# Side-chain swaps in an antibody Fv against hemerythrin

The target was hemerythrin from Pseudomonadota.

Target sequence: MPSTTATRSTAVRKSSTKASPRTPDAVTLLRADHKKVSDLFDQFEKSRSTAKKRQLVAQICQELTVHAQVEEEIFYPEVQAALRDKELVPEAKVEHQSIKDLIAAVEGVEPYGEDYDAKVKVMSEWVKHHVKEEQNEMFPKAKKSKLDLVELGQRLQSRKDELLAQYPTSH

Starting Fv, numbered sequentially along each chain: VH: QVQLVQSGAEVKKPGASVKVSCKAFGYTFTGHLIHWVRQAPGQGLEWVGWINPNNGNTNYAQKFQGRVTMTRDTSISTAYMELSRLRSDDTAVYYCARQGYLYGALDIWGQGTMVTVSS VL: DIQMTQSPSSVSASVGDRVTIACRASESIYINLNWYQQRPGKAPQLLIYAASNLYSGVPSRFSGSGSGTDFTLTINSLQPEDFATYYCQQLRYGRSTFGGGTKLEIK

Backbone model:
């Protein structure tokens, strides 16, 4: 049974606000997820192969779902509490619901024809909108807050690894 | 459309093996885990395990370790579950179900395969 | 493995009633809980995923809530087609478990 094997976690230290450029804090990790998905959507748009399109959509849906899960389970509750937020987190969750609905729509069909490509295109535009809102509004406020973004990043990565072990890897 | 179609009912004697098939239609077979879930008459759902059709990896409930083998043939989009050393309490409907992308939810189920183990 | 305790095991109700079904996990599963409806003689069907999200095509009279260890499924204004057995399911660490089920019977 995979579990958090964090051992002697010691006293909390408020040092992450001046983290080096290479420290993998929560915002850095989430931005990397956003870039990975953007790259996968670009590859889909350029692909002419039905087999490659199937692989890419599976990767996109897996990445989006894992990303949304760690945000909803860990990141959003922490941000909402730290900011006493009444708007950004609720809005992001609504946007996540729209993305989940699009994943479900794509999941239910074979990747053929104009309708499939249109669904993936719409999904890419909605994801782009959602990413923009997070990166321009939520993430800057999280960086200015009392959150330990380095510690939070470690929790996000650990949970992401657990979730990925439960999904097929399309290669 | 998107569906899972299972093989027909089986009647077996104690000590035998049974192999149930589950053929996928209308979606990318290798992009989703296939779970097997059984239900004894009048009882609840019991998770047996899953197979990753892309690489063949499996995860079995501890109760079935050593007796269950899950395989797949990607060329015909078909998953299989084989249960060996059958006992009368293995009598059940055996379902295959697809794991969707969303939170491990089983969004598409096969129609079920009745396996009866009787002497 | 994570144990799921579902209650009640059965409930009798009339059309138009509100019914609440509970599911408790032996340890925190965050929101990794799904609900299924099984009509007699049929395969289960996904009803709710991630504790509170209605699956496509599920009527809005169904709702789910909870996080951590305690979860509920609520059916508002019960309809004839809702008489079925309901199961919760968790899949947090790649090994799933189901609750024991709740049979909803017409009074």
């Amino acid at each position: 049974m995979p579990s958090t094997t964090a051992t002697r976690s010691t006293a909390v230290r408020k040092s992450s606000t001046k983290a080096s450029p290479r420290t993998p804090d929560a915002v850095t990790l989430l931005r990397a997820d956003h870039k990975k998905v953007s790259d996968l959507f670009d590859q889909f748009e350029k692909s002419r192969s039905t087999a490659k399109k199937r692989q890419l959509v599976a990767q996109i849906c897996q990445e989006l779902t894992v990303h949304a899960q760690v945000e909803e389970e860990i990141f959003y509750p922490e941000v909402q509490a730290a900011l006493r937020d009444k708007e950004l987190v609720p809005e992001a969750k609504v946007e996540h619901q729209s993305i989940k609905d699009l994943i479900a729509a794509v999941e239910g069909v074979e990747p053929y024809g104009e309708d499939y490509d249109a669904k993936v295109k719409v999904m890419s535009e909605w994801v782009k909108h959602h990413v923009k809102e997070e990166q321009n509004e939520m993430f800057p406020k999280a960086k200015k807050s009392k959150l330990d973004l380095v510690e939070l990043g470690q929790r996000l990565q650990s949970r992401k690894d657990e979730l990925l072990a439960q999904y097929p890897t399309s290669h | 459309q998107v569906q899972l179609v299972q093989s027909g009912a089986e009647v077996k004697k104690p000590g035998a093996s049974v192999k149930v098939s589950c053929k996928a239609f209308g979606y990318t077979f290798t992009g989703h885990l296939i779970h097997w879930v059984r239900q004894a008459p009048g009882q609840g759902l019991e998770w047996v395990g899953w197979i990753n059709p892309n690489n063949g990896n499996t995860n079995y409930a501890q109760k079935f370790q050593g007796r269950v083998t899950m395989t797949r043939d990607t060329s015909i989009s078909t998953a299989y579950m084989e249960l060996s050393r059958l006992r009368s309490d293995d009598t059940a409907v055996y379902y295959c179900a697809r794991q969707g992308y969303l939170y491990g939810a089983l969004d598409i189920w096969g129609q079920g395969t009745m396996v009866t183990v009787s002497s | 493995d994570i144990q799921m305790t579902q209650s009640p095991s059965s409930v009798s109700a009339s059309v138009g009633d509100r019914v609440t079904i509970a599911c408790r996990a032996s340890e925190s599963i965050y929101i990794n809980l799904n609900w299924y409806q099984q009509r007699p003689g049929k395969a289960p069907q996904l009803l709710i995923y991630a504790a509170s999200n209605l699956y496509s095509g599920v009527p809005s009279r169904f709702s789910g809530s909870g996080s951590g260890t305690d979860f509920t499924l609520t059916i508002n204004s019960l309809q004839p087609e809702d008489f079925a057995t309901y199961y919760c399911q968790q899949l947090r660490y790649g090994r799933s478990t189901f609750g024991g089920g709740t049979k909803l019977e017409i009074k």

All structures were computed models, and all binding outcomes were predictions drawn from them rather than measurements.

## The light-chain CDR-L1 edge

When introduced into the starting Fv, light-chain E27->P was predicted to impair binding. Neither residue made steady contact with the target. Elsewhere, heavy-chain N54 lost its hydrogen bond to the target T169 backbone, while heavy-chain Y103 gained packing against target T65. Proline restricts the backbone and may have altered CDR-L1, but local contacts did not explain the result. The starting Fv remained the current lead.

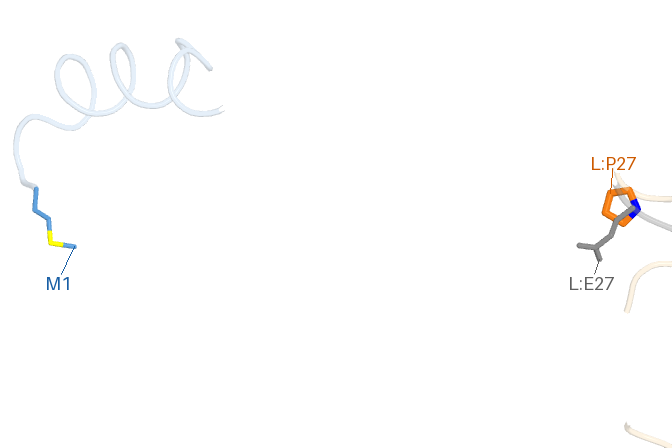
Light-chain E27->P is shown with target M1, with the old side chain in gray, the new one in orange and the target in blue. Each close-up shows one of several predicted models, with close polar atoms joined by dashes; only those that persist from model to model count as bonds in the text.

## CDR-H3 and the surrounding loops

Heavy-chain A105->R was strongly favorable for predicted binding. The alanine in CDR-H3 had made no steady target contact, whereas the long, positively charged arginine formed a salt bridge with target E107. That glutamate also lay near the like-charged heavy-chain D107, so the arginine plausibly offset a repulsion as well.

Across the interface, light-chain Y30 and L91 gained packing against target R159 and Q166, respectively. Light-chain R92 exchanged its backbone hydrogen bonds to those residues for a salt bridge with target E162. This variant became the current lead.

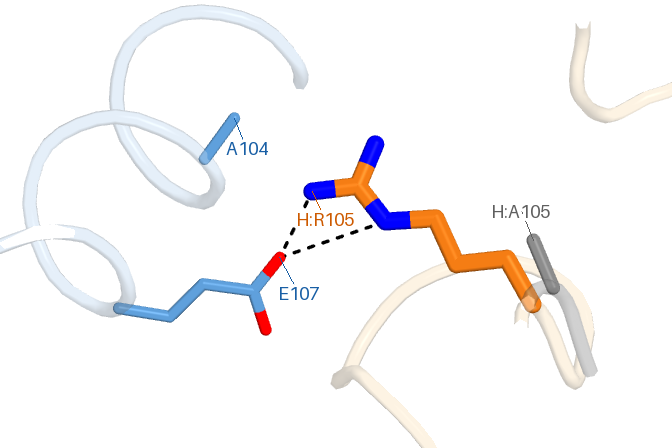
Heavy-chain A105->R is shown with target A104 and E107.

The heavy-chain G26->D + G100->D + L102->F variant showed greatly reduced predicted binding. In the current lead, heavy-chain G26 grazed target V109, E110 and P111, heavy-chain G100 grazed target E107, and heavy-chain L102 rested against target T65, K100 and I103. The variant could not be placed reliably on the target, so its contacts were unknown. Aspartates next to an acidic target loop may have been repelled, although no single swap could be blamed. None was kept.

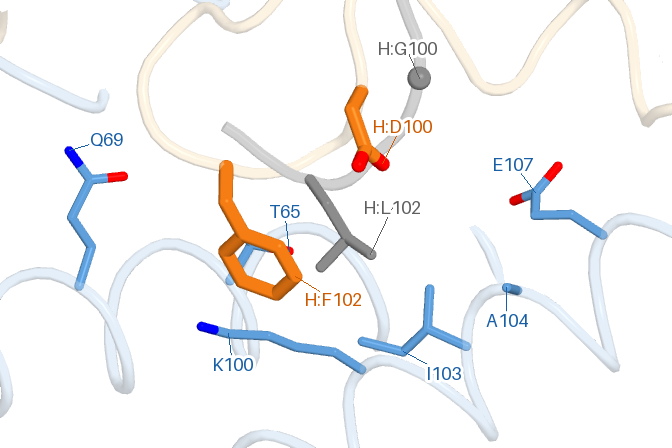
Heavy-chain L102->F + G100->D is shown with target T65, Q69, K100, I103, A104 and E107.

With heavy-chain Y101->N, predicted binding worsened sharply. This CDR-H3 tyrosine had lain against target A58, C61, I103 and E107, with backbone hydrogen bonds to target T65, E107 and Y167. Asparagine retained only the contacts with target E107. A small polar side chain apparently could not cover the largely nonpolar patch beneath the ring, and the tyrosine was retained.

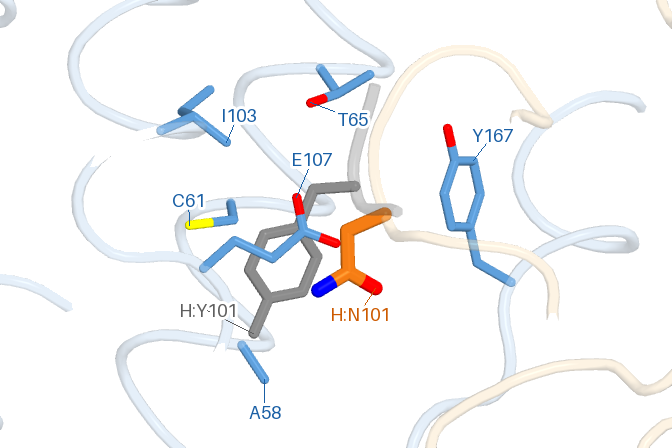
Heavy-chain Y101->N is shown with target A58, C61, T65, I103, E107 and Y167.

For heavy-chain L33->N + N52->L + Y101->L, the direction of predicted binding was steeply downward. Asparagine at heavy-chain 33 lost the leucine's packing against target Q166 and P168, while leucine at heavy-chain 52 preserved contact with target P168. Heavy-chain L101 still reached target C61, I103 and E107, but lacked the tyrosine's contact with target A58 and its backbone hydrogen bonds. Losses at either heavy-chain 33 or 101 could have contributed, and the current lead stood.

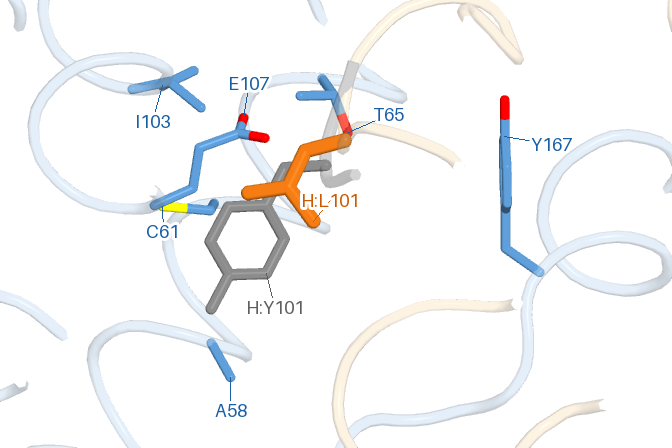
Heavy-chain Y101->L is shown with target A58, C61, T65, I103, E107 and Y167.

## Heavy-chain and light-chain sides of the site

When introduced together, heavy-chain Y27->R + D107->E + light-chain Y93->F were predicted to impair binding severely. Heavy-chain Y27 had made marginal contact with target P111, and heavy-chain D107 had sat near target E107. Light-chain Y93 had leaned on target E162 and made a backbone hydrogen bond to target Q166. Glutamate preserved the negative charge at heavy-chain 107, but with no reliable model of the complex, the cause remained unresolved. The swaps were discarded.

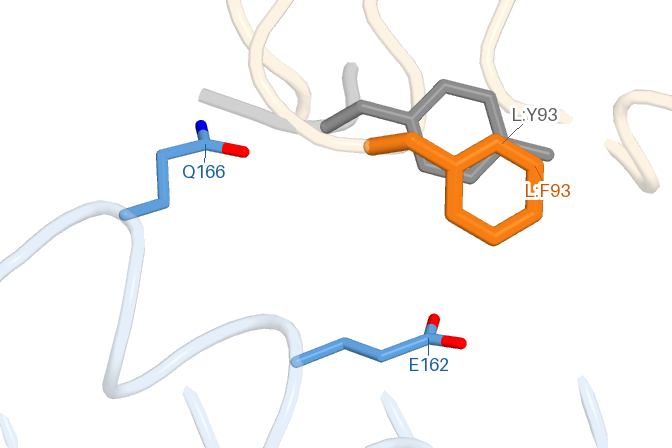
Light-chain Y93->F is shown with target E162 and Q166.

Heavy-chain G100->I + Y103->P + light-chain Y30->V was strongly unfavorable for predicted binding. Heavy-chain Y103 had packed against target Q69 and K100 and hydrogen-bonded to target E72 and K100, while light-chain Y30 had covered target E73 and R159. Again, no dependable bound arrangement emerged. Removing both rings and restricting the CDR-H3 backbone were plausible causes that could not be separated. The current lead was unchanged.

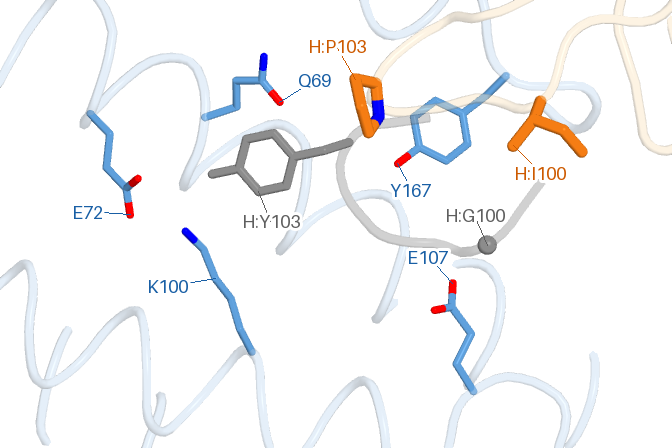
Heavy-chain Y103->P + G100->I is shown with target Q69, E72, K100, E107 and Y167.

The heavy-chain G31->S variant showed essentially unchanged predicted binding. Glycine and serine at this CDR-H1 position both only skimmed target A58 and P168, suggesting that the added hydroxyl found little to engage. Heavy-chain L102 gained contact with target A104, while heavy-chain Y101 lost its backbone hydrogen bond to target T65. The swap was not carried forward.

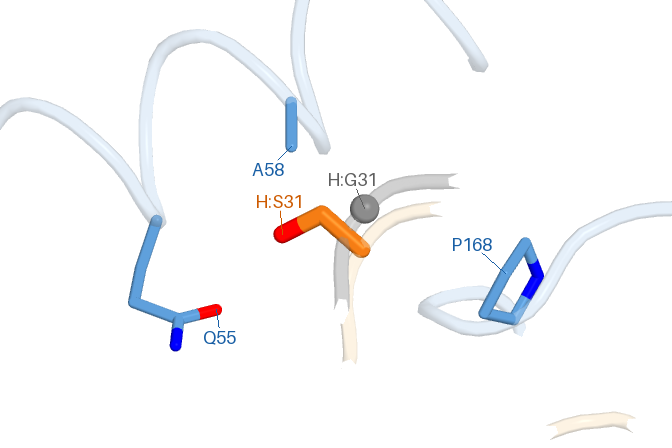
Heavy-chain G31->S is shown with target Q55, A58 and P168.

With heavy-chain T30->Y + L102->F + light-chain Y30->F, predicted binding held about level. The new tyrosine at heavy-chain 30 made only glancing contacts. Heavy-chain F102 kept the leucine's partners and added target L64, and light-chain F30 stayed against target E73 while trading target R159 for E72. Among other shifts, heavy-chain H32 gained a hydrogen bond to target E107 and heavy-chain Q99 lost its bond to the target Q166 backbone. Gains and losses may have balanced, and the variant was not adopted.

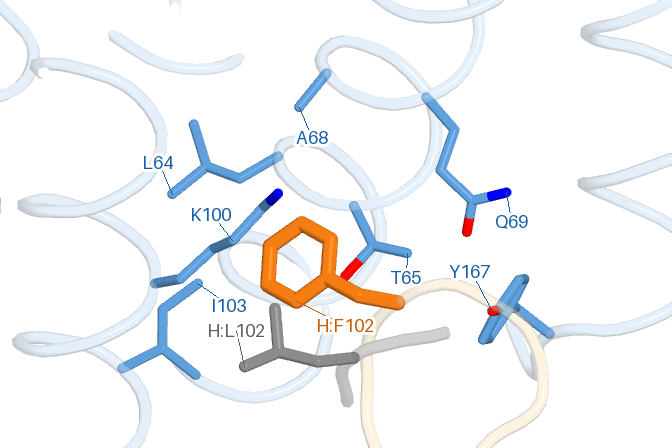
Heavy-chain L102->F is shown with target L64, T65, A68, Q69, K100, I103 and Y167.

For light-chain G94->S, predicted binding moved in no clear direction. The CDR-L3 glycine's backbone hydrogen bond to target Q166 gave way to a faint contact, and light-chain R92 lost its salt bridge with target E162. Light-chain Y30 left target R159 but gained packing and a hydrogen bond with target E72, which may have compensated. The current lead kept its glycine.

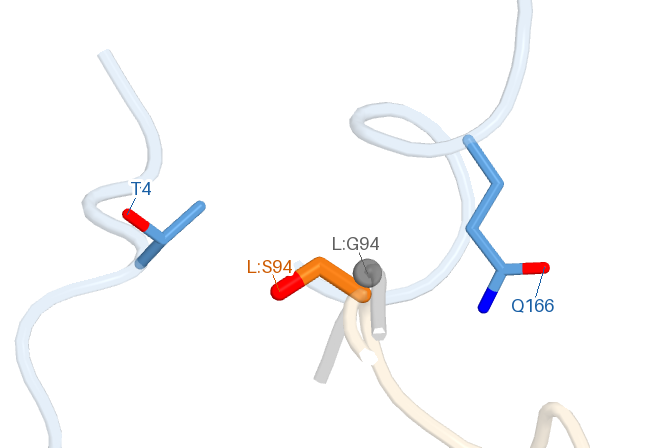
Light-chain G94->S is shown with target T4 and Q166.

## The middle of CDR-H3 and its flanking contacts

When introduced into the current lead, heavy-chain Y103->F was predicted to impair binding. The ring still lay against target Q69 and K100, but the hydrogen bonds to target E72 and K100 disappeared. Although contacts also shifted elsewhere, phenylalanine differs from tyrosine only in lacking the hydroxyl, which suggested that this group mattered beside the charged target residues. The swap was dropped.

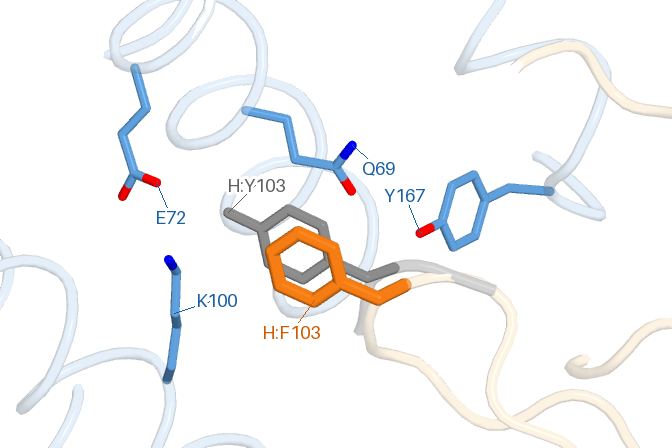
Heavy-chain Y103->F is shown with target Q69, E72, K100 and Y167.

Heavy-chain G104->R was unfavorable for predicted binding. Glycine had no steady target contact, whereas arginine hydrogen-bonded to target Q166 and lay against target Q166 and Y167. However, packing was lost between heavy-chain L102 and target T65, light-chain Y30 and target R159, and light-chain L91 and target Q166. The bulky side chain may have won its contacts by displacing its neighbors, and it was not kept.

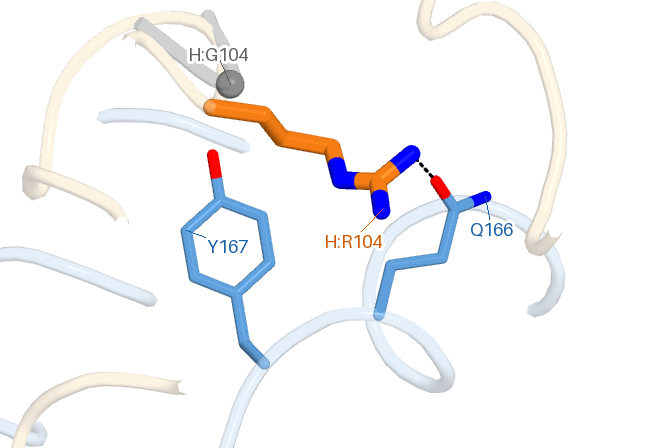
Heavy-chain G104->R is shown with target Q166 and Y167.

The heavy-chain H32->F + Y101->W + light-chain G94->Q variant showed improved predicted binding. Heavy-chain F32 settled against target E107 and G108, where histidine had only brushed target E107 and P168. Heavy-chain W101 kept its packing with target A58, C61 and E107 and extended to V57 and V106, while giving up target I103 and the backbone hydrogen bond to target T65. At light-chain 94, packing against target A165 replaced the backbone hydrogen bond to target Q166.

Nearby, heavy-chain L102 gained contact with target A104, and heavy-chain Y103 gained target T65 but lost its hydrogen bond to target K100. Broader nonpolar coverage by the indole would fit the poor results with smaller residues at heavy-chain 101, but no variant isolated any of these swaps. All three entered the current lead.

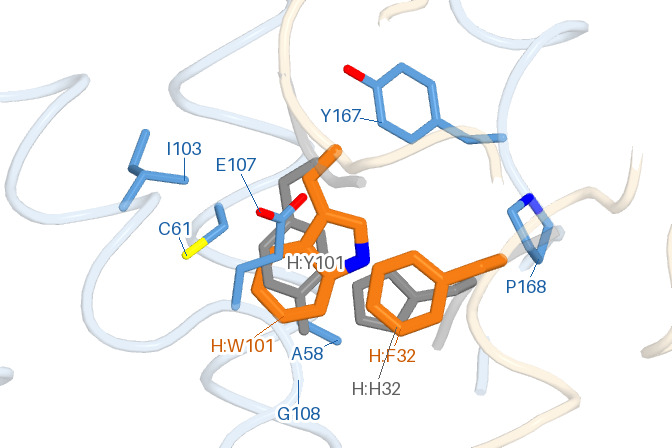
Heavy-chain Y101->W + H32->F is shown with target A58, C61, I103, E107, G108, Y167 and P168.

## The CDR-L1 periphery

With light-chain E27->Y, predicted binding held steady. Neither side chain engaged the target consistently, and the swap was not retained. Since the glutamate appeared dispensable, the earlier proline penalty more likely reflected backbone restriction than loss of charge.

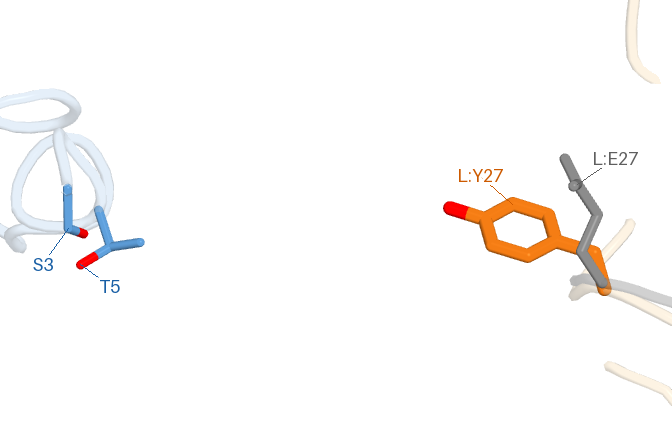
Light-chain E27->Y is shown with target S3 and T5.

## CDR-H3 against the target helices

For heavy-chain Y103->W, the direction of predicted binding was downward. Tryptophan kept the packing against target T65, Q69 and K100 and added A68 and E72, but did not hydrogen-bond to target E72. Heavy-chain W101 and L102 also lost contact with target V106 and A104, respectively. Taken with the phenylalanine result, this suggested that extra ring surface could not replace a well-placed hydroxyl. Tyrosine stayed.

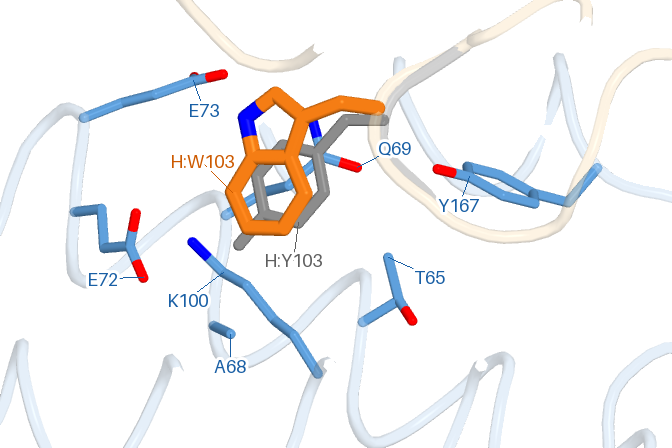
Heavy-chain Y103->W is shown with target T65, A68, Q69, E72, E73, K100 and Y167.

When introduced into the current lead, heavy-chain L102->Y was predicted to impair binding severely. Tyrosine kept contact with target T65, K100 and I103 but lost A104. Heavy-chain W101 shifted from target V57 and V106 to I103, and heavy-chain T28 lost target R54, although heavy-chain R98 gained a salt bridge with target E107. Phenylalanine had been tolerated here in one earlier combination, so the hydroxyl or crowding beside the new tryptophan seemed a likelier cause than the ring alone. The swap was rejected.

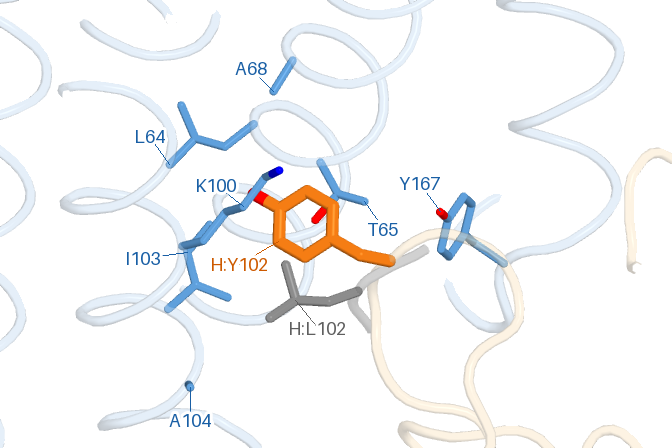
Heavy-chain L102->Y is shown with target L64, T65, A68, K100, I103, A104 and Y167.

## The whole interface

The best design carried heavy-chain H32->F + Y101->W + A105->R + light-chain G94->Q. Its predicted binding was far better than that of the starting Fv, and its interface was modeled with confidence.

Final sequence: VH: QVQLVQSGAEVKKPGASVKVSCKAFGYTFTGFLIHWVRQAPGQGLEWVGWINPNNGNTNYAQKFQGRVTMTRDTSISTAYMELSRLRSDDTAVYYCARQGWLYGRLDIWGQGTMVTVSS VL: DIQMTQSPSSVSASVGDRVTIACRASESIYINLNWYQQRPGKAPQLLIYAASNLYSGVPSRFSGSGSGTDFTLTINSLQPEDFATYYCQQLRYQRSTFGGGTKLEIK

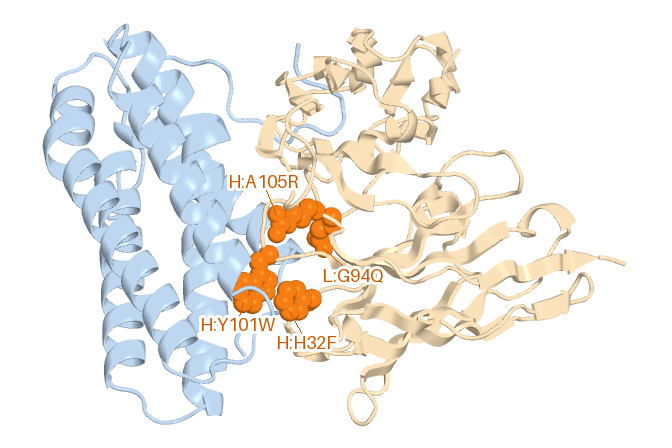
The final complex is shown with the target in pale blue, the binder in pale orange and the side chains that differ from the start as orange spheres.

The predictions favored an interface centered on CDR-H3. The clearest single gain came from arginine at heavy-chain 105, paired with target E107. Heavy-chain 101 suited a large aromatic over the patch around target A58 and C61, with tryptophan appearing in the best design alongside heavy-chain F32 and light-chain Q94. Heavy-chain 102 suited a nonpolar side chain such as leucine between target T65 and I103, and heavy-chain 103 favored tyrosine, hydrogen-bonded to target E72. Around this core, heavy-chain L33 and N52 met target P168, light-chain Y30 and N32 met target E73, and CDR-L3 lay along the target helix from R159 to Q166.

The predictions disfavored smaller side chains at heavy-chain 101, tyrosine at 102, loss of the hydroxyl at 103 and arginine in place of the glycine at 104, as well as proline at light-chain 27. Replacing heavy-chain G100 also looked risky, though it was tested only in combinations. Added contacts did not by themselves improve predicted binding, particularly where neighboring residues lost theirs.